# A nanobody against an alpha-D-phosphohexomutase C-terminal domain-containing protein

The starting design was a 115-residue nanobody that lay across the strands and neighbouring loops of its target, an alpha-D-phosphohexomutase C-terminal domain-containing protein from Prevotellaceae. It used all three CDRs and part of its framework. All structures and outcomes described here are computed predictions, and none has been checked by experiment.

Target sequence: MALFLTGLAKKKCKVSELRATFPNYTIAKNRIDLTPDTDIDAILHNIKDIYANDSNATVNDIDGVKIDFPDSWVHLRKSNTEPIIRVYSEAATIEQADALAKKITDIVN

Starting nanobody: QVQLQESGGGLVQAGGSLRLSCAVSGITFSNADMYWYRQAPGKQRELVAIIFSDDFTMYADSAKGRFTISRDNTKNTVYLQMDNLKPEDTAVYYCNAEYKNEEYWGQGTQVTVSS

Predicted starting complex, target first:
């Protein structure tokens, strides 16, 4: 039988008691608050560079920075009016989408 | 005062289409980011689609290819065109505006998709 794994982060089908947890894909909305003098473009470029070296990620910077993983994605857009980066993500669960956003937020902070 | 008024909900058979509208007043609509959420009975409210003030759009995977968000800044209105509707799309649909770091919500409109 298929192996349900707690390592959902790598999306390898692993043994867990609840691999049958059905995906409930929805977009998580988060933000990174910054100081007004922060160079947001530099932050976005740094995030792009980090994930450009990740073999499990595909990075697109046509509009902000979008990072696609096999079963999830995160998209960062700067605000035109506030010193914030808006972070949108989608994964198998809302909790996983928020965790992905937190991983990105931790890089900036 | 900021007001968001949804319309266009109703009962539709599976495979059918509906177009939701949300008329907005009390903010500079062209500078607002507009969102559609939905909430089915017993479920958490979920984000379905976004259209930003610069017309960039994002969709939840459940909506991609079936739903289209659009805006008309001359009418201060955001739309959600929903095609090929399924019973699982049954929910109350909420319009949301984000303007100057504040969020504003409509009252919601019921969409019911019968099999």

Numbering is sequential along each chain and follows no antibody scheme. In the binder's CDR2, Ile50, Phe52, Phe56 and Met58 covered a patch formed by target His75, Arg77 and Tyr88, while binder Asp54 paired with Arg77. Tyr35 of CDR1 hydrogen-bonded to target Lys29 and Tyr88. From CDR3, Glu98 made salt bridges to target Lys29 and Arg86, and Glu103 shared that lysine. The framework rested against target Thr26, Ile27 and Glu90.

Each candidate was made by mutating the best nanobody so far, called the parent, and was ranked against it.

1. Glu103Gln, in CDR3, ranked worse than the parent. The glutamate had formed a salt bridge with target Lys29, and with glutamine the nanobody could not be placed reliably. Glutamine keeps nearly the same shape but is neutral, which suggests that the charge mattered.

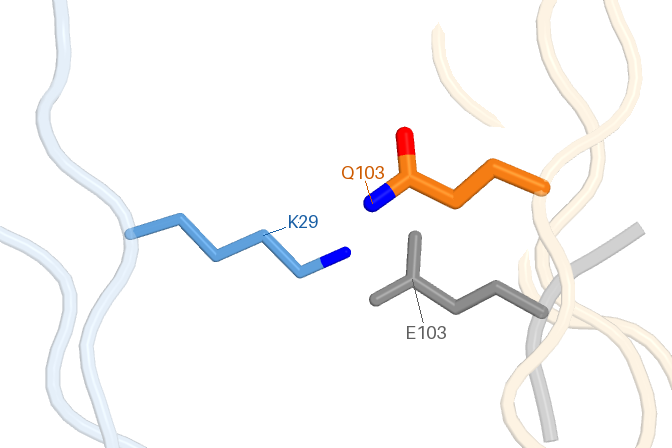
Glu103Gln beside target Lys29, with the old side chain in gray, the new one in orange and the target residue in blue. Throughout, dashed lines are the polar contacts of just the one model drawn; only those that persist from model to model count as bonds in the text.

2. Asn101Leu, also in CDR3, ranked better and became the parent. Asparagine had hydrogen-bonded to target Arg31 and leaned on target Glu82. Leucine gave up the hydrogen bond and kept the packing. That bond was apparently dispensable, although the contacts alone do not explain the gain.

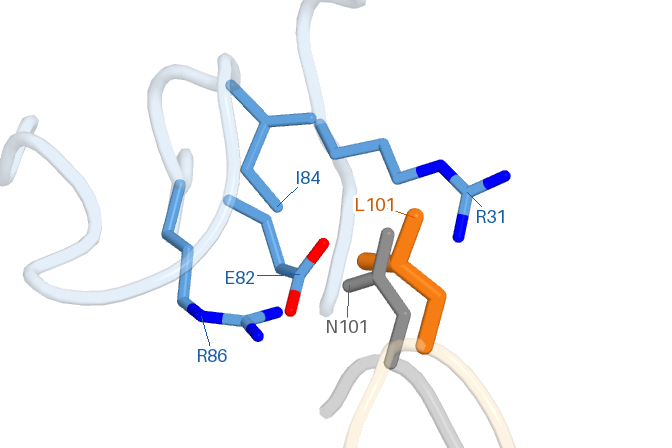
Asn101Leu among target Arg31, Glu82, Ile84 and Arg86.

3. Tyr59Val left the ranking about level and was not kept. This CDR2 tyrosine had only grazed target Ile27 and Glu90, and valine still brushed Ile27. A close approach between binder Lys64 and target Lys66 also disappeared, without evident benefit. The ring probably lay too far toward the rim to contribute much.

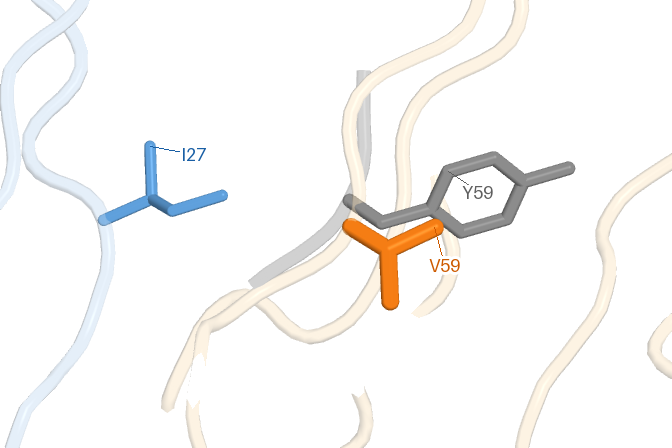
Tyr59Val next to target Ile27.

4. With Asp54Ser in CDR2, the candidate ranked worse. Aspartate had paired with target Arg77 while sitting near the like-charged target Asp63. Serine hydrogen-bonded to Asp63 instead, and the nanobody shifted. Binder Asp33 and Ser53 took up Arg77, but binder Tyr35 lost its hydrogen bonds to target Lys29 and Tyr88, and binder Ile50 came away from Tyr88. The original salt bridge may have held the pose well enough to outweigh the nearby repulsion.

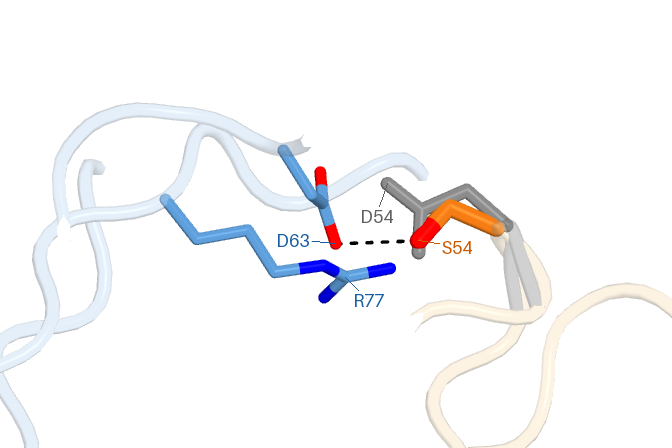
Asp54Ser with target Asp63 and Arg77, the parent superimposed on the candidate's pose.

5. Phe56Trp ranked far worse. The CDR2 phenylalanine had lain against target Asp63, His75 and Arg77. Tryptophan kept Asp63 and Arg77 but lost His75, and binder Met58 no longer reached Arg77. New contacts elsewhere, including a hydrogen bond from binder Asp54 to target Asn80, did not compensate. The larger ring seems to have fitted this patch poorly.

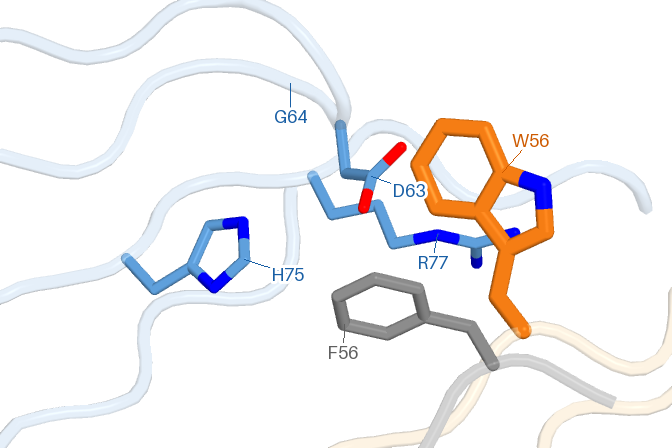
Phe56Trp against target Asp63, Gly64, His75 and Arg77.

6. Phe52Tyr, Ser53Lys, Phe56Val and Tyr59Trp, made together in CDR2, ranked far worse. In the parent, Phe52 had rested on target Arg77 and Tyr88 and Phe56 on the adjoining patch, while Ser53 and Tyr59 made only glancing contact. The candidate had no dependable binding pose. Losing the ring at 56 or bringing lysine toward a basic surface could have hurt, but neither was isolated here.

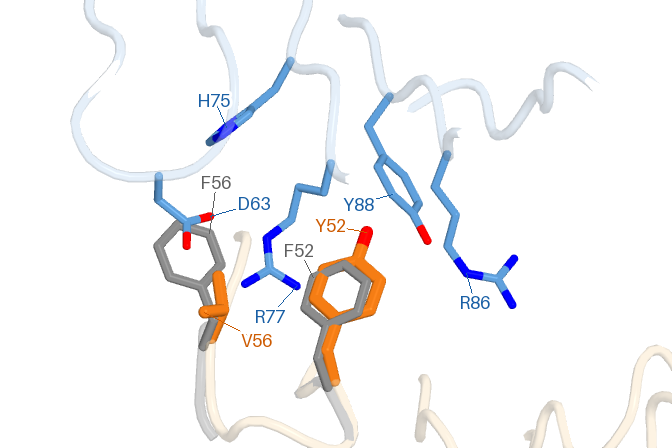
Phe56Val and Phe52Tyr overlaid on the parent's pose, with target Asp63, His75, Arg77, Arg86 and Tyr88.

7. The combination of Asp54Tyr, Glu98His, Lys100Val and Leu101Tyr ranked far worse, and no trustworthy complex emerged. It removed the acids that had paired with target Arg77, Lys29 and Arg86, and it altered the CDR3 residues beside target Glu82. Lost charge complementarity is a plausible cause, though the blame cannot be divided among the mutations.

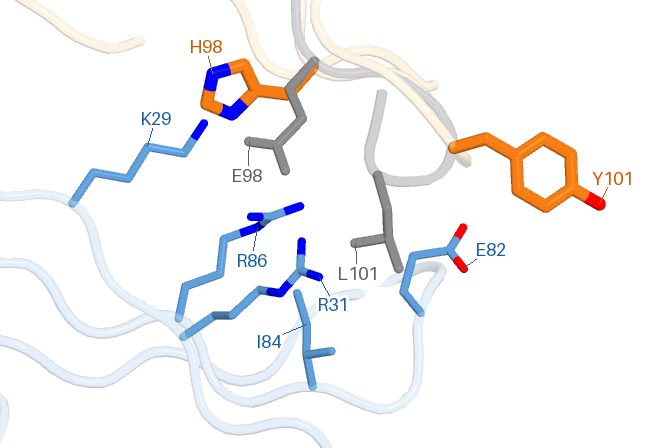
Leu101Tyr and Glu98His overlaid on the parent's pose, with target Lys29, Arg31, Glu82, Ile84 and Arg86.

8. Tyr35Arg, in CDR1, ranked far worse. Tyrosine had lain along target Lys29 and hydrogen-bonded to it and to target Tyr88. With arginine, the nanobody's position became uncertain. The mutation removed the ring and hydroxyl and would have put a positive charge beside the lysine, probably an unfavorable exchange.

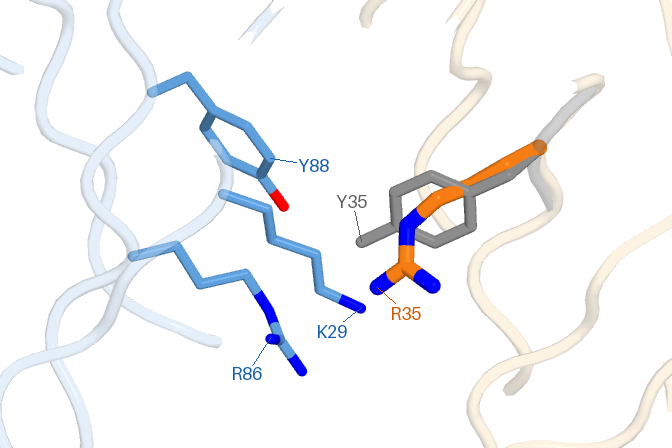
Tyr35Arg placed in the parent's pose near target Lys29, Arg86 and Tyr88.

9. A candidate carrying Asp54Asn, Lys100Arg, Leu101Asn and Glu103Asp ranked worse. Binder Asn54 hydrogen-bonded to target Asp63 in place of the salt bridge to target Arg77, and binder Phe56 and Met58 also lost touch with that arginine. In CDR3, Arg100 found no lasting partner, Asn101 hydrogen-bonded to target Arg31 and Arg86, and Asp103 preserved the bridge to target Lys29. The result agrees with the earlier single mutations at 54 and 101, but it does not show whether the shorter acid at 103 carried a cost.

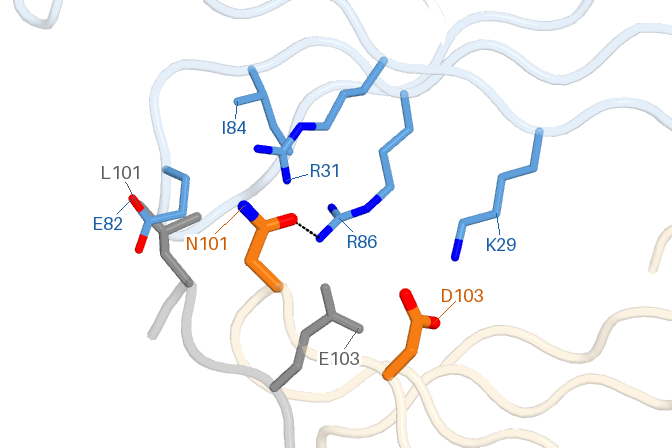
Leu101Asn and Glu103Asp with target Lys29, Arg31, Glu82, Ile84 and Arg86.

10. Phe56Leu ranked worse. Like tryptophan, leucine stayed in contact with target Asp63 and Arg77 but lost target His75. Since a larger and a smaller hydrophobic side chain shared this loss, the shape of the phenyl ring probably counted for more than hydrophobicity alone.

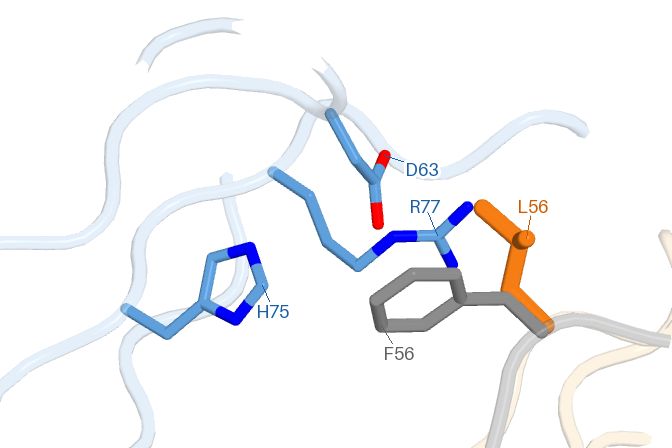
Phe56Leu against target Asp63, His75 and Arg77.

11. Glu98Asn ranked far worse than the parent. This CDR3 glutamate had bridged target Lys29 and Arg86, and without it no convincing pose was found. Asparagine is shorter and neutral, so it presumably lacked the reach and the charge to serve those basic side chains.

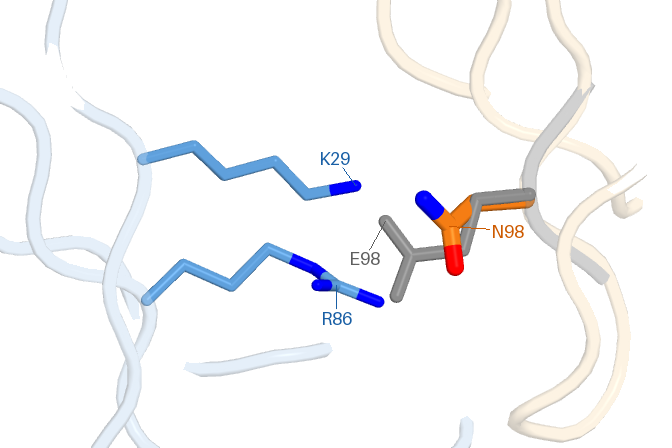
Glu98Asn placed in the parent's pose beside target Lys29 and Arg86.

12. For Leu101Glu, the ranking was far worse. Glutamate still touched target Glu82, as leucine had, and also reached target Ile84, so packing had not been lost. More likely, a carboxylate was unwelcome between an acid and a hydrophobic side chain. Negative charge appeared to help only where it had a basic partner.

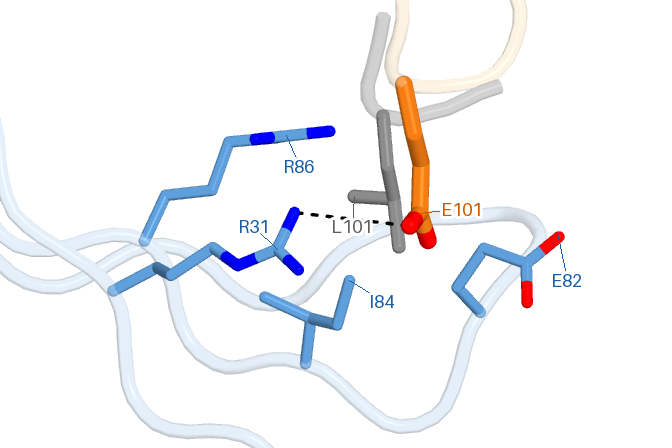
Leu101Glu among target Arg31, Glu82, Ile84 and Arg86.

13. Phe52Val ranked far better and joined Leu101 in the new parent. Phenylalanine had pressed on target Arg77 and Tyr88, whereas valine scarcely reached them. Around it, binder Asn31 gained packing with target Thr81, binder Tyr35 with target Tyr88, and binder Met58 with target Trp73. Binder Asp54 no longer sat close to target Asp63, although Phe56 also lost that contact and Tyr35 lost its hydrogen bond to target Lys29. The bulky ring may have kept the surrounding surface from settling onto the target.

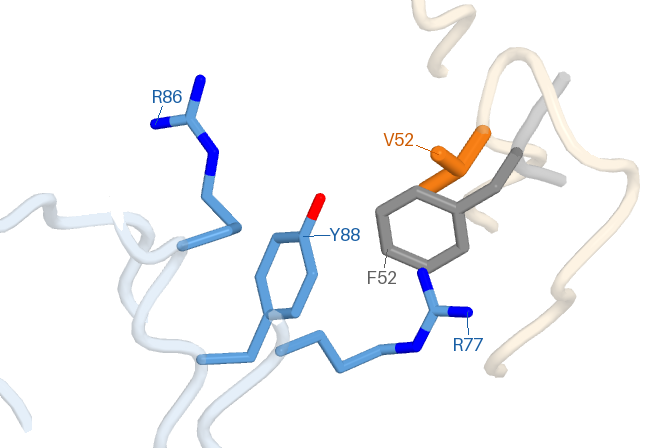
Phe52Val facing target Arg77, Arg86 and Tyr88.

14. Glu103Gly ranked far worse than this new parent. It deleted the side chain that paired with target Lys29, and the complex could no longer be modelled with confidence. Glycine may also have loosened CDR3, but the earlier glutamine result points to the missing charge as a shared cause.

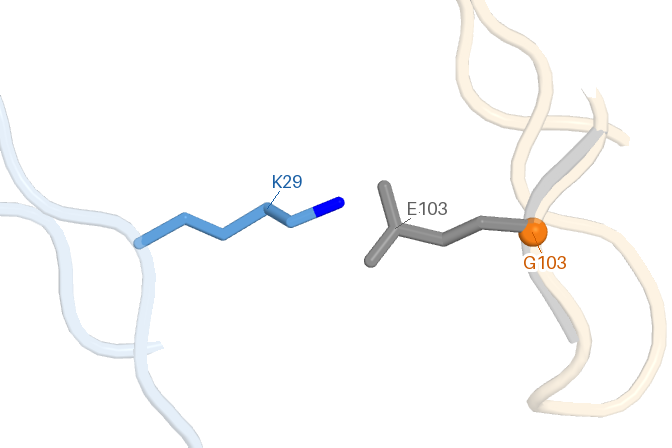
Glu103Gly overlaid on the parent's pose beside target Lys29.

15. Together, Val52Asn, Met58Leu, Leu101Ser and Glu102Arg ranked better, and all were carried forward. In CDR2, the compact Asn52 hydrogen-bonded to target Arg77 and Tyr88 and packed against target Arg86 and Tyr88. Binder Leu58 kept methionine's contacts with target Trp73 and Tyr88 but exchanged His75 for Ile27. In CDR3, Ser101 traded leucine's packing on target Arg31, Glu82 and Ile84 for a backbone hydrogen bond to Arg31 and a hydrogen bond to target Asp33. Binder Arg102 just brushed Arg31, where glutamate had made no stable contact. The binder's own Asp33 gained a salt bridge to target Arg86 as binder Glu98 lost its bridge there. The added polar contacts may explain the gain, but no single mutation can be credited.

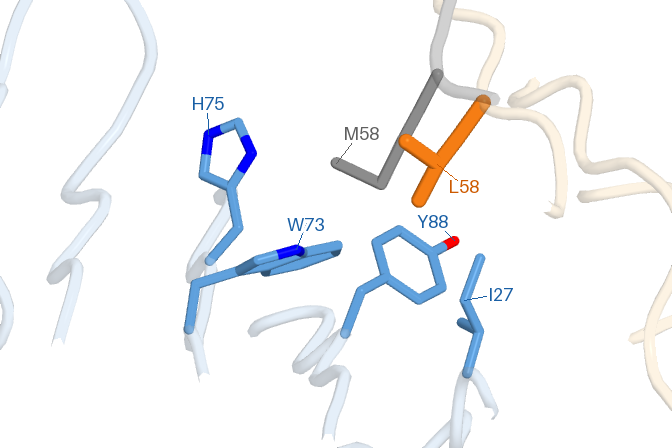
Met58Leu among target Ile27, Trp73, His75 and Tyr88.

16. Glu103Val ranked far worse. Valine made no persistent contact with the target, so the salt bridge to target Lys29 was gone, as was the packing of framework Tyr37 on that lysine. Binder Glu98 recovered its bridge to target Arg86, while binder Asp33 and Asn52 stopped packing there. As with glutamine and glycine, a neutral residue seemed unable to replace the acid.

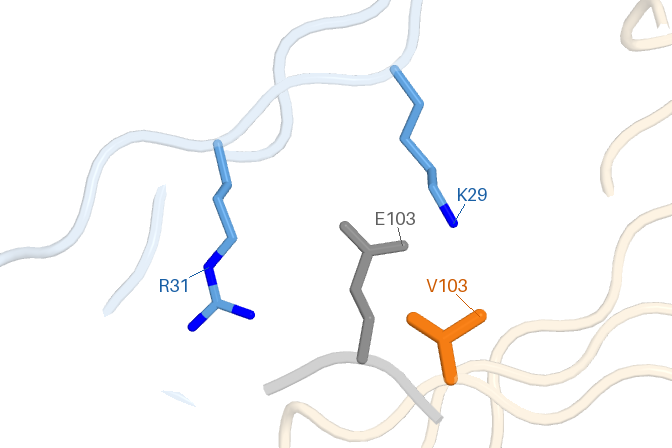
Glu103Val near target Lys29 and Arg31.

17. Asp33Tyr, in the binder's CDR1, ranked far worse. The aspartate had packed against target Arg86 and formed a salt bridge with it, whereas the tyrosine candidate had no well-defined placement. Lost charge, added bulk or both could have been responsible.

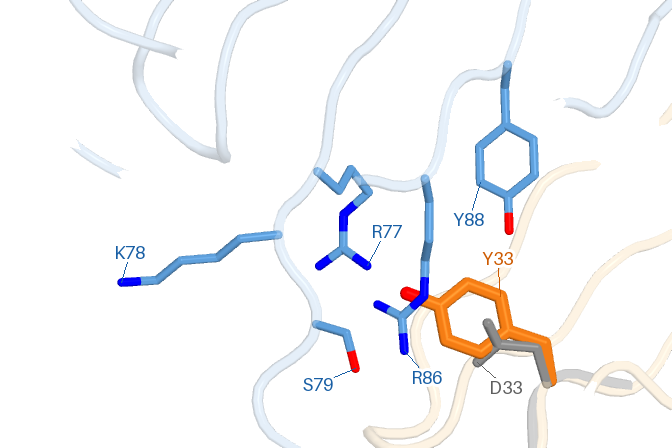
Binder Asp33Tyr placed in the parent's pose, with target Arg77, Lys78, Ser79, Arg86 and Tyr88.

18. Combining Asp33Ala, Tyr59Asp, Tyr99Thr and Lys100Arg in the binder gave a far worse ranking and no reliable pose. In the parent, Tyr59 and Tyr99 had only skimmed target Ile27 and Glu82 respectively, and Lys100 had made a backbone hydrogen bond to Glu82. Removing the bridge from binder Asp33 to target Arg86 is the obvious suspect, though the other mutations may have contributed.

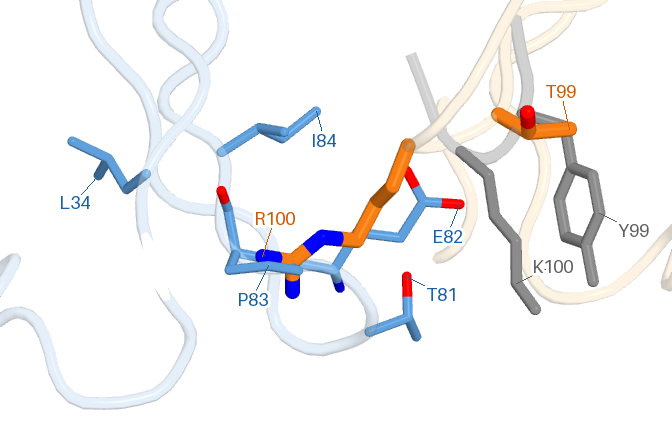
Lys100Arg and Tyr99Thr overlaid on the parent's pose, with target Leu34, Thr81, Glu82, Pro83 and Ile84.

The best design overall was candidate 15, which ranked far better than the start and had a confidently predicted interface. It differed from the starting nanobody by Phe52Asn, Met58Leu, Asn101Ser and Glu102Arg.

Final nanobody: QVQLQESGGGLVQAGGSLRLSCAVSGITFSNADMYWYRQAPGKQRELVAIINSDDFTLYADSAKGRFTISRDNTKNTVYLQMDNLKPEDTAVYYCNAEYKSREYWGQGTQVTVSS

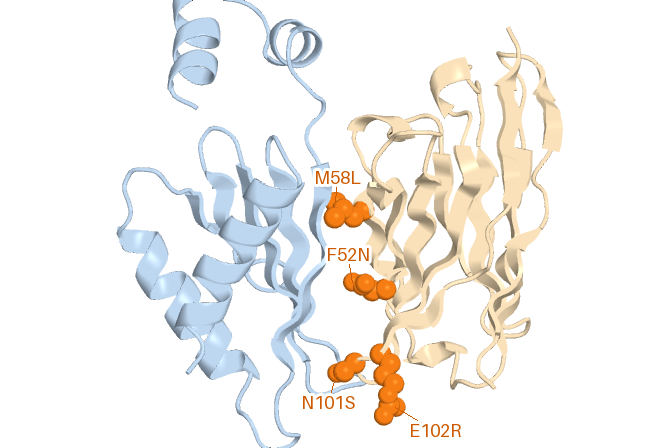
The whole final complex, with the target in pale blue, the binder in pale orange and the side chains that differ from the start as orange spheres.

For this target, the predictions favor a binder that sets acids against the basic side chains on the strands. In the final model, binder Glu103 paired with target Lys29, Glu98 with target Lys29 and Arg31, Asp54 with target Arg77, and binder Asp33 with target Arg86. Every candidate that removed one of these charges ranked worse or far worse.

Among those salt bridges, the predictions favor tyrosine at binder position 35, against target Lys29 and Tyr88, and phenylalanine at 56, against target His75. Position 52 did best with a compact side chain, valine alone or asparagine in combination. Leu58 and Ser101 belonged to the best design but were never tested singly, and position 59 tolerated valine. The substitutions to avoid, by these predictions, are arginine at 35, tryptophan or leucine at 56, and glutamate at 101 beside target Glu82.